The target is a bacterial immunity protein 35 domain-containing protein, or possibly one domain of it. The site is an exposed β-strand edge, together with nearby loops and the C-terminal end of the chain.

Target sequence: MSDCEKQLRDMCKQYAKEARAGDMRFYPLNYGDEEDHYEAYSIRYIIDGSGKYLGAKLMIAGGGPNVWVDTFEGEIQGFWGSDKCSFPIYDYEYIDDYWEEMYKCLS

Starting minibinder, 66 residues: MRYVVELFEKDGKLFIDFWPESDPKENKLLTIIIEDGEAEVFINPDIKADKGIVEMVSEKFPKLAN

Modelled complex:
Amino acid sequence: MSDCEKQLRDMCKQYAKEARAGDMRFYPLNYGDEEDHYEAYSIRYIIDGSGKYLGAKLMIAGGGPNVWVDTFEGEIQGFWGSDKCSFPIYDYEYIDDYWEEMYKCLS
Amino acid sequence: MRYVVELFEKDGKLFIDFWPESDPKENKLLTIIIEDGEAEVFINPDIKADKGIVEMVSEKFPKLAN
């Protein structure tokens, strides 16, 4: 296993652990305060032919390794060059519910 | 079929790209560019969209309706 592949897997495992714990929030808990929450550097909604939300892919890390939260497949997905990995989240409804609401507010 | 709707900002403009999920992102069905509350729509005539997608875009972005 390459050094880059090991780093990618370790990074994604940590993200998956945080997501499984219910800690992957994309909004601050307190207005106006600095607080630890995730930013989506890219937002990709998955929709059907009628425009119905099916899930979302959120890029939470970029620039070097790219890491996505995928609420359609229910996993963390990592990419670095030709290396890639994925780890299941299992209980991802809280993430999916948030982004479904964001999609519905789009207009 | 399924579609991807990607939102990103570039140079003070909001881009909204649509493409079939099964295609590479370069095969865009349409792009909406919003700047200063004004929208421009770029449609790829070589890609046929489901009627429901056309209707949804028209409802969410009324000035894009033809």
């Amino acid at each position: 296993m390459s050094d880059c592949e090991k780093q990618l897997r370790d990074m994604c495992k940590q993200y998956a652990k945080e997501a499984r714990a219910g800690d992957m929030r994309f909004y601050p808990l307190n207005y106006g305060d600095e607080e630890d929450h995730y930013e989506a550097y890219s937002i990709r909604y998955i929709i059907d032919g009628s425009g119905k939300y099916l899930g979302a892919k959120l890029m939470i890390a970029g620039g070097g390794p790219n890491v996505w939260v995928d609420t359609f497949e229910g996993e963390i997905q990592g990419f670095w060059g030709s290396d890639k990995c994925s780890f299941p989240i299992y209980d991802y409804e809280y993430i999916d519910d948030y982004w479904e609401e964001m999609y519905k507010c789009l207009s | 079929m399924r579609y991807v709707v990607e939102l990103f900002e570039k140079d003070g403009k909001l881009f909204i790209d649509f493409w079939p999920e099964s295609d590479p992102k370069e095969n865009k069905l349409l792009t909406i560019i919003i700047e200063d509350g004004e929208a421009e729509v770029f449609i790829n005539p070589d890609i046929k969209a489901d009627k429901g997608i056309v209707e949804m875009v028209s409802e969410k972005f009324p000035k894009l309706a033809n």

The binder's first strand ran along that edge, with Y3, V5 and L7 making backbone hydrogen bonds to target I47, Y45 and I43, respectively. Binder E6 formed a salt bridge with target R44. On the binder's helix, I53 and M56 lay against the target's I47–G51 turn, while K60 and F61 reached target S107. All structures and outcomes here are model predictions, so experiments might show something different.

The first mutant, D50H with I53N, ranked worse than its parent, the starting design. Both old residues had touched target G49, and I53 also met target I47. Neither replacement held a contact, the backbone hydrogen bond from position 53 to target G49 disappeared, and the binder shifted. Polar asparagine probably suited this glycine-rich turn poorly, though D50H may have contributed.

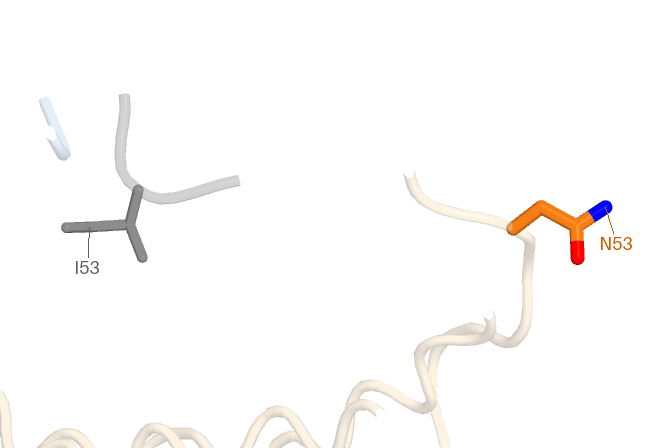
I53N, with the old binder laid onto the new pose and no target residue near enough to draw; close-ups show old side chains in gray, new ones in orange and target residues in blue. These views use one predicted model apiece and draw its polar contacts as dashes; a bond that most other predictions lack is treated as absent in the text.

V5M with I53K was predicted to be strongly deleterious. M5 kept the backbone bond and contact with target Y45 but lost target I47, and K53 let go of the turn as the pose moved. Both changes replaced a compact, β-branched side chain with a long, flexible one, which may have loosened the fit.

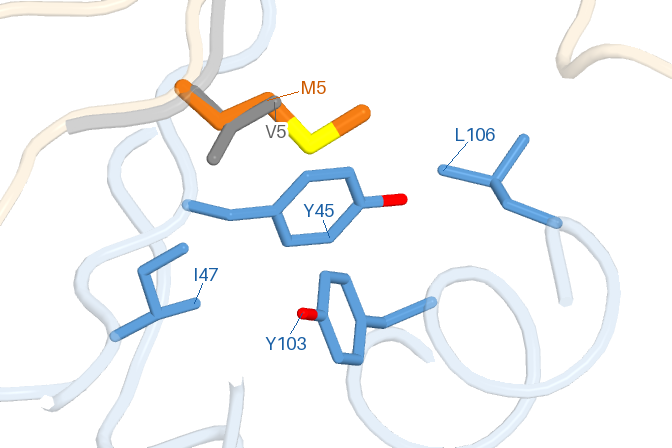
V5M beside target Y45, I47, Y103 and L106.

With E6R and E21S, the modelled interaction became much weaker. E6 had hydrogen-bonded to target S42 and paired with target R44; arginine lost both bonds and put a positive charge beside R44. E21 had only grazed target I46, so the charge reversal is the likelier cause.

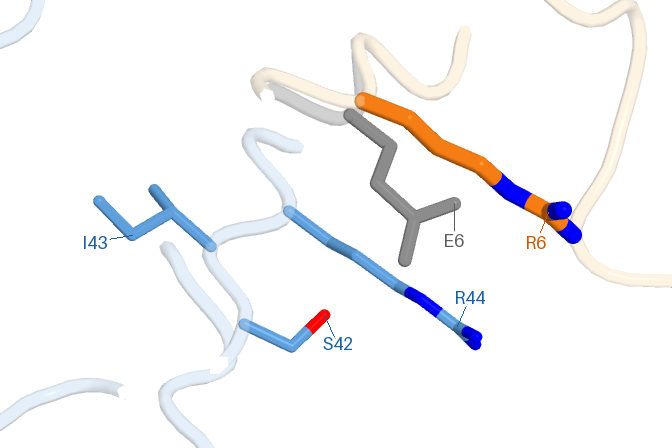
E6R with target S42, I43 and R44.

Combining I53N with F61Q ranked far worse. In the parent, these hydrophobic helix residues had met the target's turn and its terminal S107. The mutant could not be placed reliably, so any explanation is tentative, but the helix face may have become too polar.

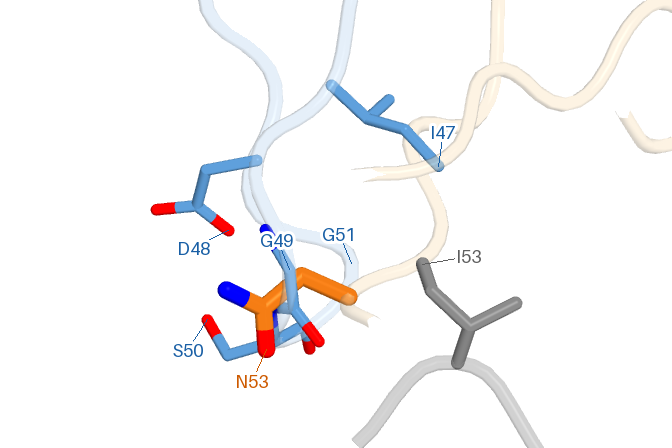
I53N laid onto the parent's pose, near target I47, D48, G49, S50 and G51.

L7K plus E21M was predicted to be neutral, and the parent was retained. K7 still touched target L106 but gave up target Y45 and the backbone bond to target I43. Meanwhile, M21 settled against target I46 and F72. That hydrophobic gain may have offset the loss along the strand.

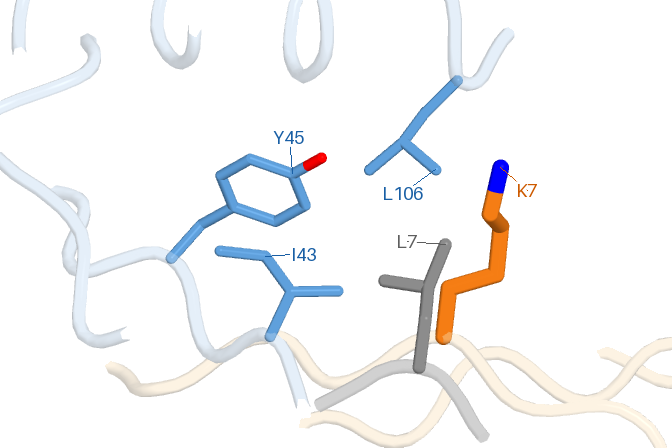
L7K with target I43, Y45 and L106.

Y3I and V4Y together weakened the modelled interaction. I3 stayed paired with target I47 but no longer reached target G49, while Y4 added target I46 to the existing R44 contact. Binder D50 and I53 also lost interactions with the turn, suggesting that the tyrosine at position 3 had helped organize this corner.

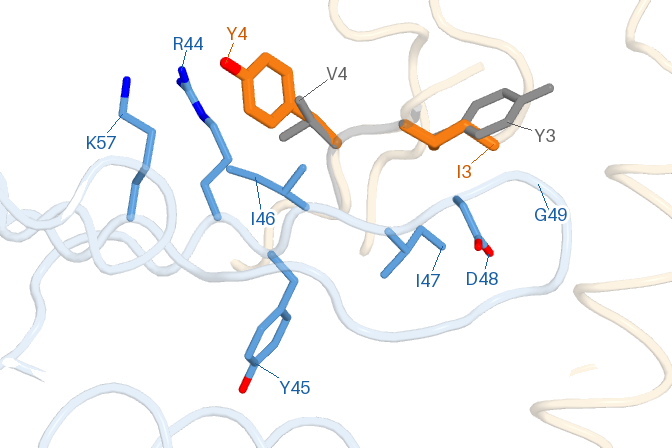
Y3I and V4Y along target R44 through G49, with target K57.

The R2Q, E6Q mutant ranked worse. Q2 lay against target L54 and F72 just as arginine had. Q6 hydrogen-bonded to target R44, but the salt bridge and the bond to target S42 were gone. A neutral amide seems an incomplete substitute for the carboxylate, although a cost from R2Q cannot be excluded.

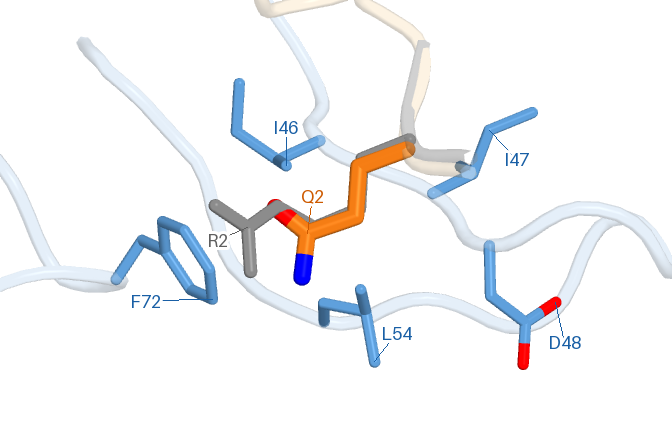
R2Q near target I46, I47, D48, L54 and F72.

A large deleterious effect was predicted for E21P with M56D. Aspartate lost methionine's contact with target G51, and P21 only brushed target K57. The binder moved, breaking the backbone bonds to target G49 and I43 at either end of the paired strand. A charge on the helix face could explain this, as could proline's constraint on the loop.

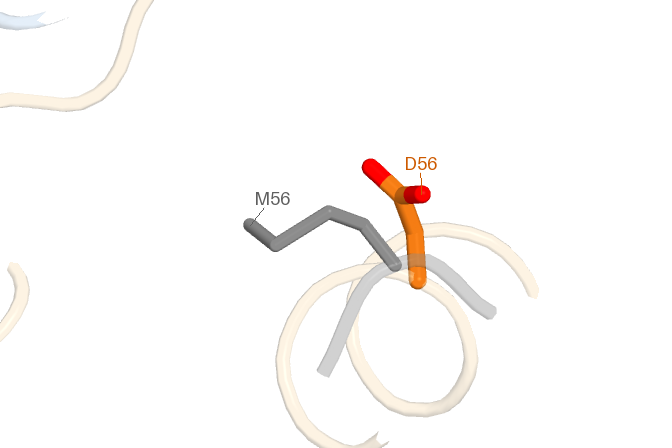
M56D, with the old binder laid onto the new pose and no target residue within drawing range.

E9R with M56F ranked better and became the parent. Where E9 had no lasting partner, R9 lay against target N30 and hydrogen-bonded to it. F56 kept the contact with target G51, and binder F61 moved from target S107 to L106. Glycine leaves the backbone exposed, which plausibly suits a flat aromatic ring, but the two mutations were not tested separately.

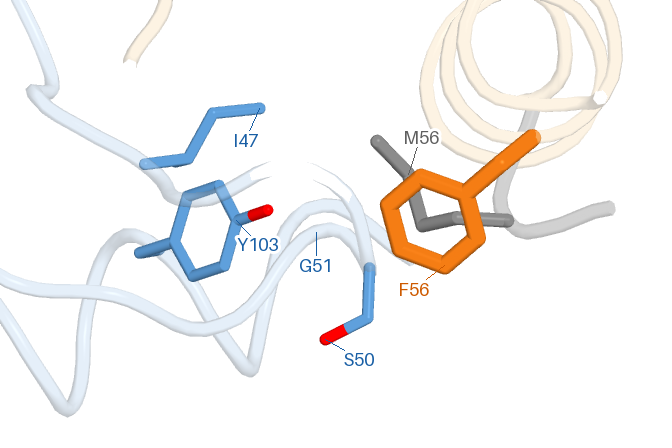
M56F with target I47, S50, G51 and Y103.

On this new parent, Y3A with I53L made the modelled interaction far weaker. A3 retained its backbone bond and contact with target I47, but L53 lost isoleucine's contacts with target G49 and S50. Binder D50 and R9 lost their partners too. Leucine is about as hydrophobic as isoleucine, so shape at position 53, the missing ring at position 3, or both probably mattered.

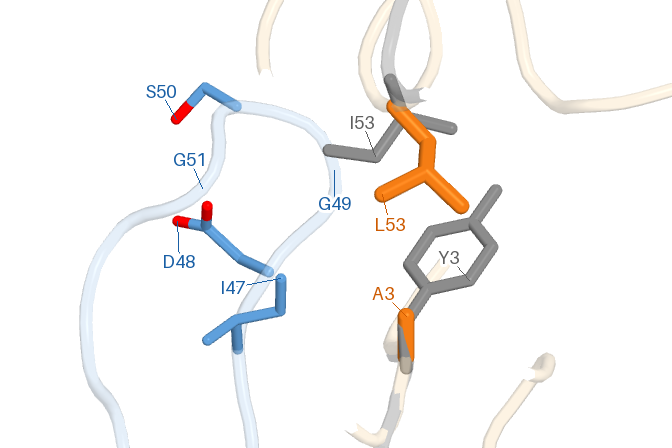
Y3A and I53L at the target's I47–G51 turn.

Y3E plus L7M was predicted to be highly deleterious. Both backbone bonds survived, but M7 traded target Y45 for L106, binder V5 lost target I47, and binder R9 lost target N30. Putting a carboxylate against the target's hydrophobic I47 may have been costly, because charged groups resist giving up water.

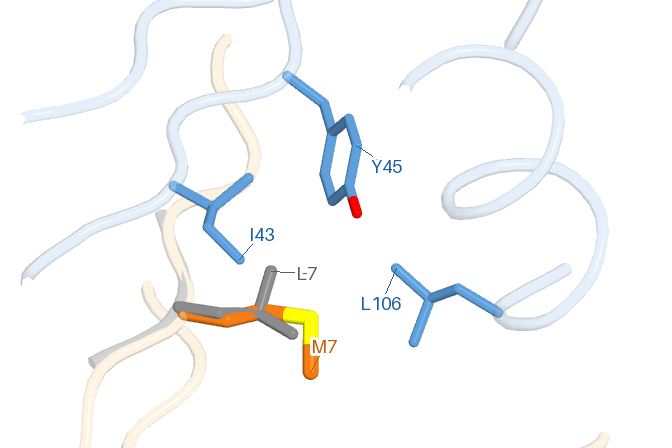
L7M beside target I43, Y45 and L106.

The mutant carrying V4E and F61V ranked far worse. V4 had rested against target R44, and E4 formed salt bridges with both R44 and target K57. However, V61 no longer reached target L106, and binder R9 left target N30. The new charge pairs apparently could not make up for losing the aromatic ring, the strand-favoring valine, or both.

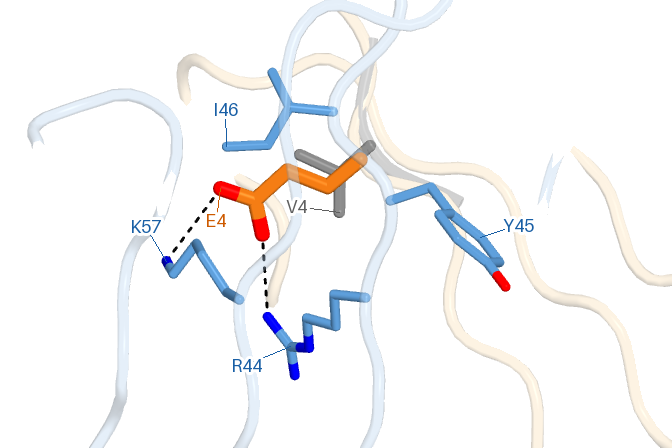
V4E with target R44, Y45, I46 and K57.

For E6Y with I53N, the prediction was strongly deleterious. No dependable binding arrangement emerged, so the new contacts are unknown. The mutations removed both the acid that paired with target R44 and the isoleucine beside target G49 and S50, which probably disturbed separate parts of the interface at once.

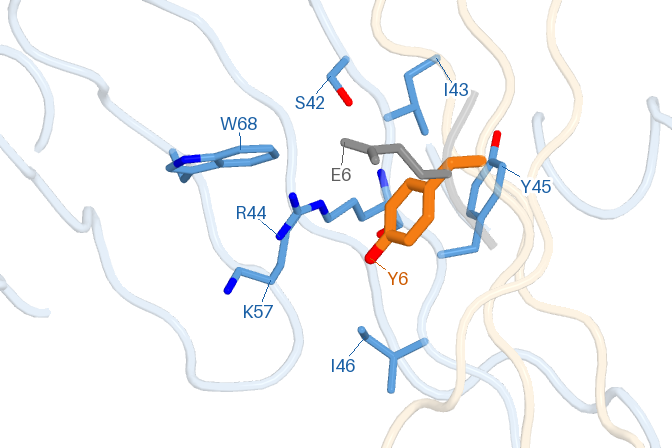
E6Y laid onto the parent's pose, near target S42 through I46, K57 and W68.

M1P with V5A ranked worse. Proline only skimmed the target's turn and lacked M1's backbone bond to target G49. A5 stayed paired with target Y45 but fell short of target I47, and binder R9 lost target N30. Trimming these contacts may have left the strand less firmly seated.

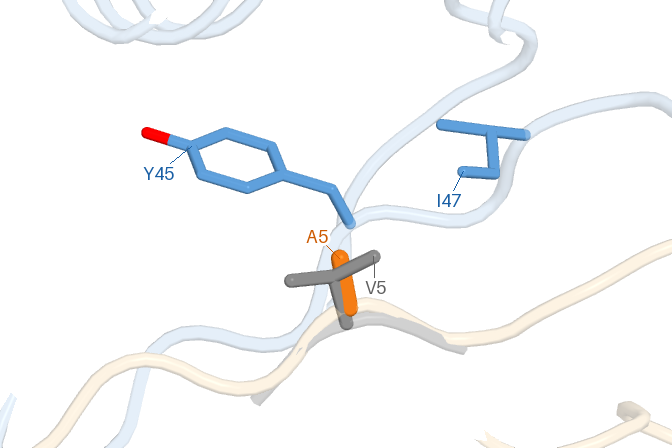
V5A with target Y45 and I47.

The modelled interaction weakened sharply with V4Y and V5W. Y4 added target I46, and W5 met target Y103 instead of I47, while binder F61 lost target L106. The bulky indole may have crowded the space between the binder's helix and the target's C-terminal end.

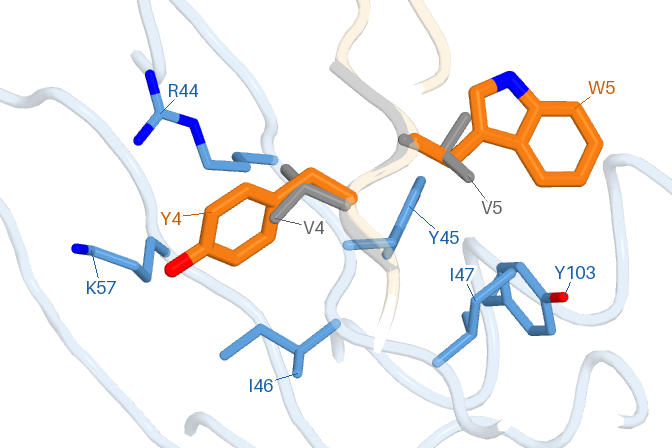
V5W and V4Y near target R44 through I47, K57 and Y103.

V5F with R9Q ranked far below the parent. F5 exchanged target I47 for Y45, Y103 and L106, and Q9 made no lasting contact with target N30. Binder F61 again lost target L106. Both aromatic substitutions at position 5 shared that loss, which suggests that a ring there competes with F61 for room.

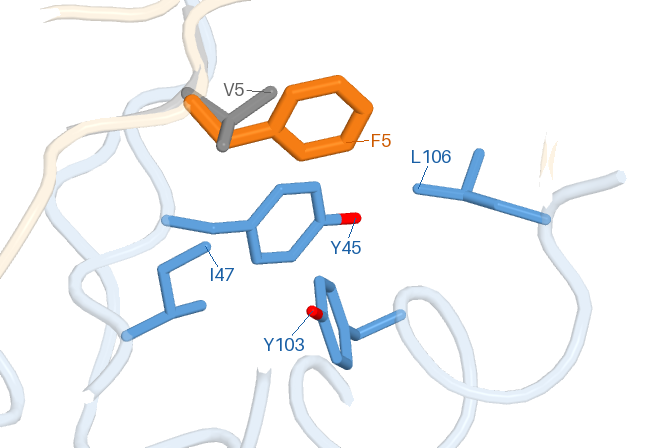
V5F among target Y45, I47, Y103 and L106.

E6D plus F8R was predicted to be neutral and was not carried forward. D6 kept the salt bridge with target R44 but not the hydrogen bond to target S42, and R8 lost phenylalanine's contact with that serine. Binder R9 also left target N30, while hydrophobic contacts appeared elsewhere. Read alongside the other position 6 mutants, this suggests that negative charge mattered more than side-chain length.

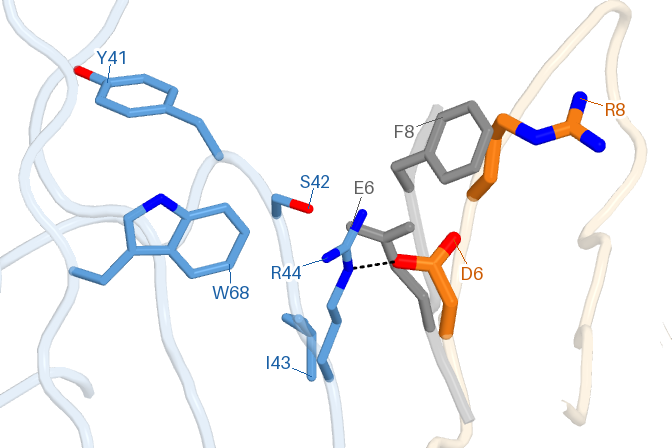
E6D and F8R with target Y41, S42, I43, R44 and W68.

Pairing V4E with F61R ranked far worse. The parent's residues had touched target R44 and L106, respectively, but the mutant's placement was too uncertain to read contacts from. Arginine is plausibly a poor partner for that leucine. Still, both V4E mutants also replaced F61, so the two effects cannot be separated.

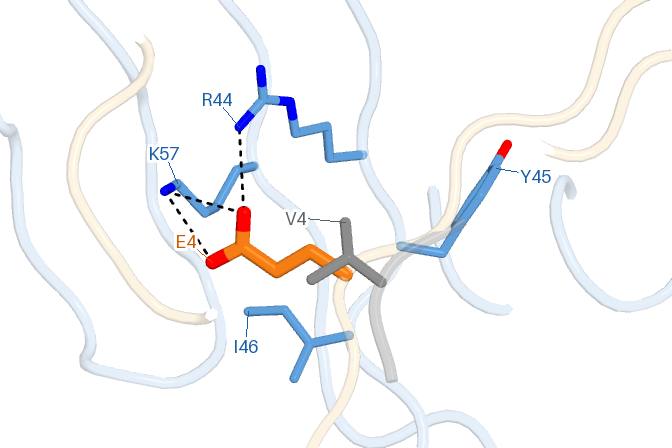
V4E near target R44, Y45, I46 and K57.

L7I with L29I was predicted to be beneficial, and both mutations were kept. I7 preserved the backbone bond to target I43 and the contact with target Y45, while position 29 had no lasting target contact before or after. Binder Y3 gained target D48, whereas V5 lost target I47 and R9 lost target N30. These contacts do not readily explain the improvement. Isoleucine favors β-strands, so it may have steadied the binder's sheet at either position.

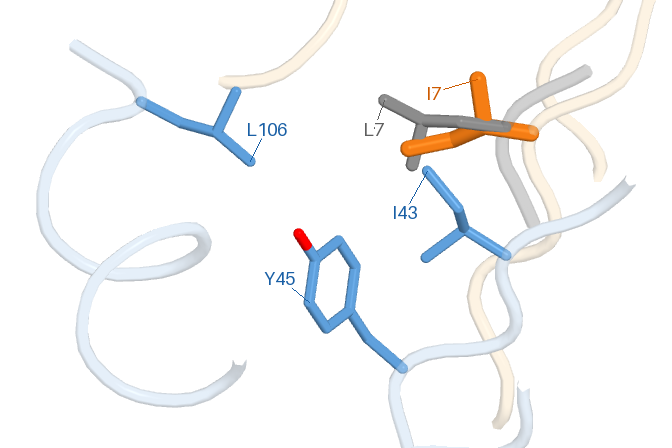
L7I with target I43, Y45 and L106.

The best design overall carried L7I, E9R, L29I and M56F. It ranked far better than the start, and its interface was predicted with confidence.

Final sequence: MRYVVEIFRKDGKLFIDFWPESDPKENKILTIIIEDGEAEVFINPDIKADKGIVEFVSEKFPKLAN

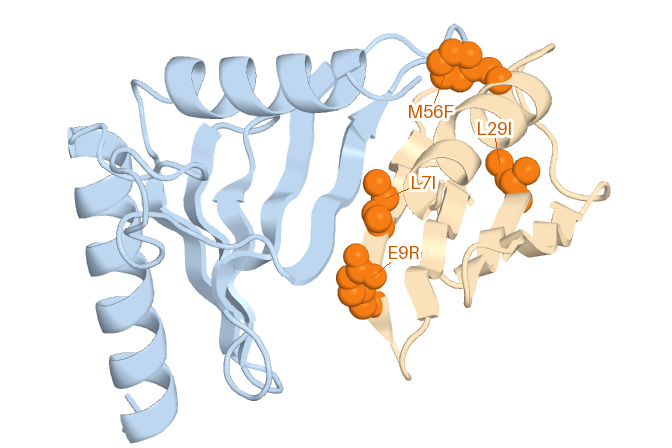
The whole final complex, with the target in pale blue, the binder in pale orange and side chains that differ from the start as orange spheres.

Taken together, the predictions favor a binder strand paired with target I47, Y45 and I43 through positions 3, 5 and 7. The preferred side chains were tyrosine at 3, compact valines at 4 and 5, and a branched hydrophobic residue such as isoleucine at 7, with an acid at 6 facing target R44. On the binder's helix, they favor isoleucine at 53 and phenylalanine at 56 over the target's G49–G51 turn, plus phenylalanine at 61 against target Y45, Y103 and L106. Binder R9 was retained, but its contact with target N30 appeared dispensable.

The changes to avoid are polar or charged residues at those three helix positions, loss of the negative charge at 6 or the ring at 3, and either shrinking or enlarging position 5. Extra salt bridges or aromatic contacts did not guarantee a better ranking. Because every mutant carried two mutations, each of these single-position preferences remains an inference.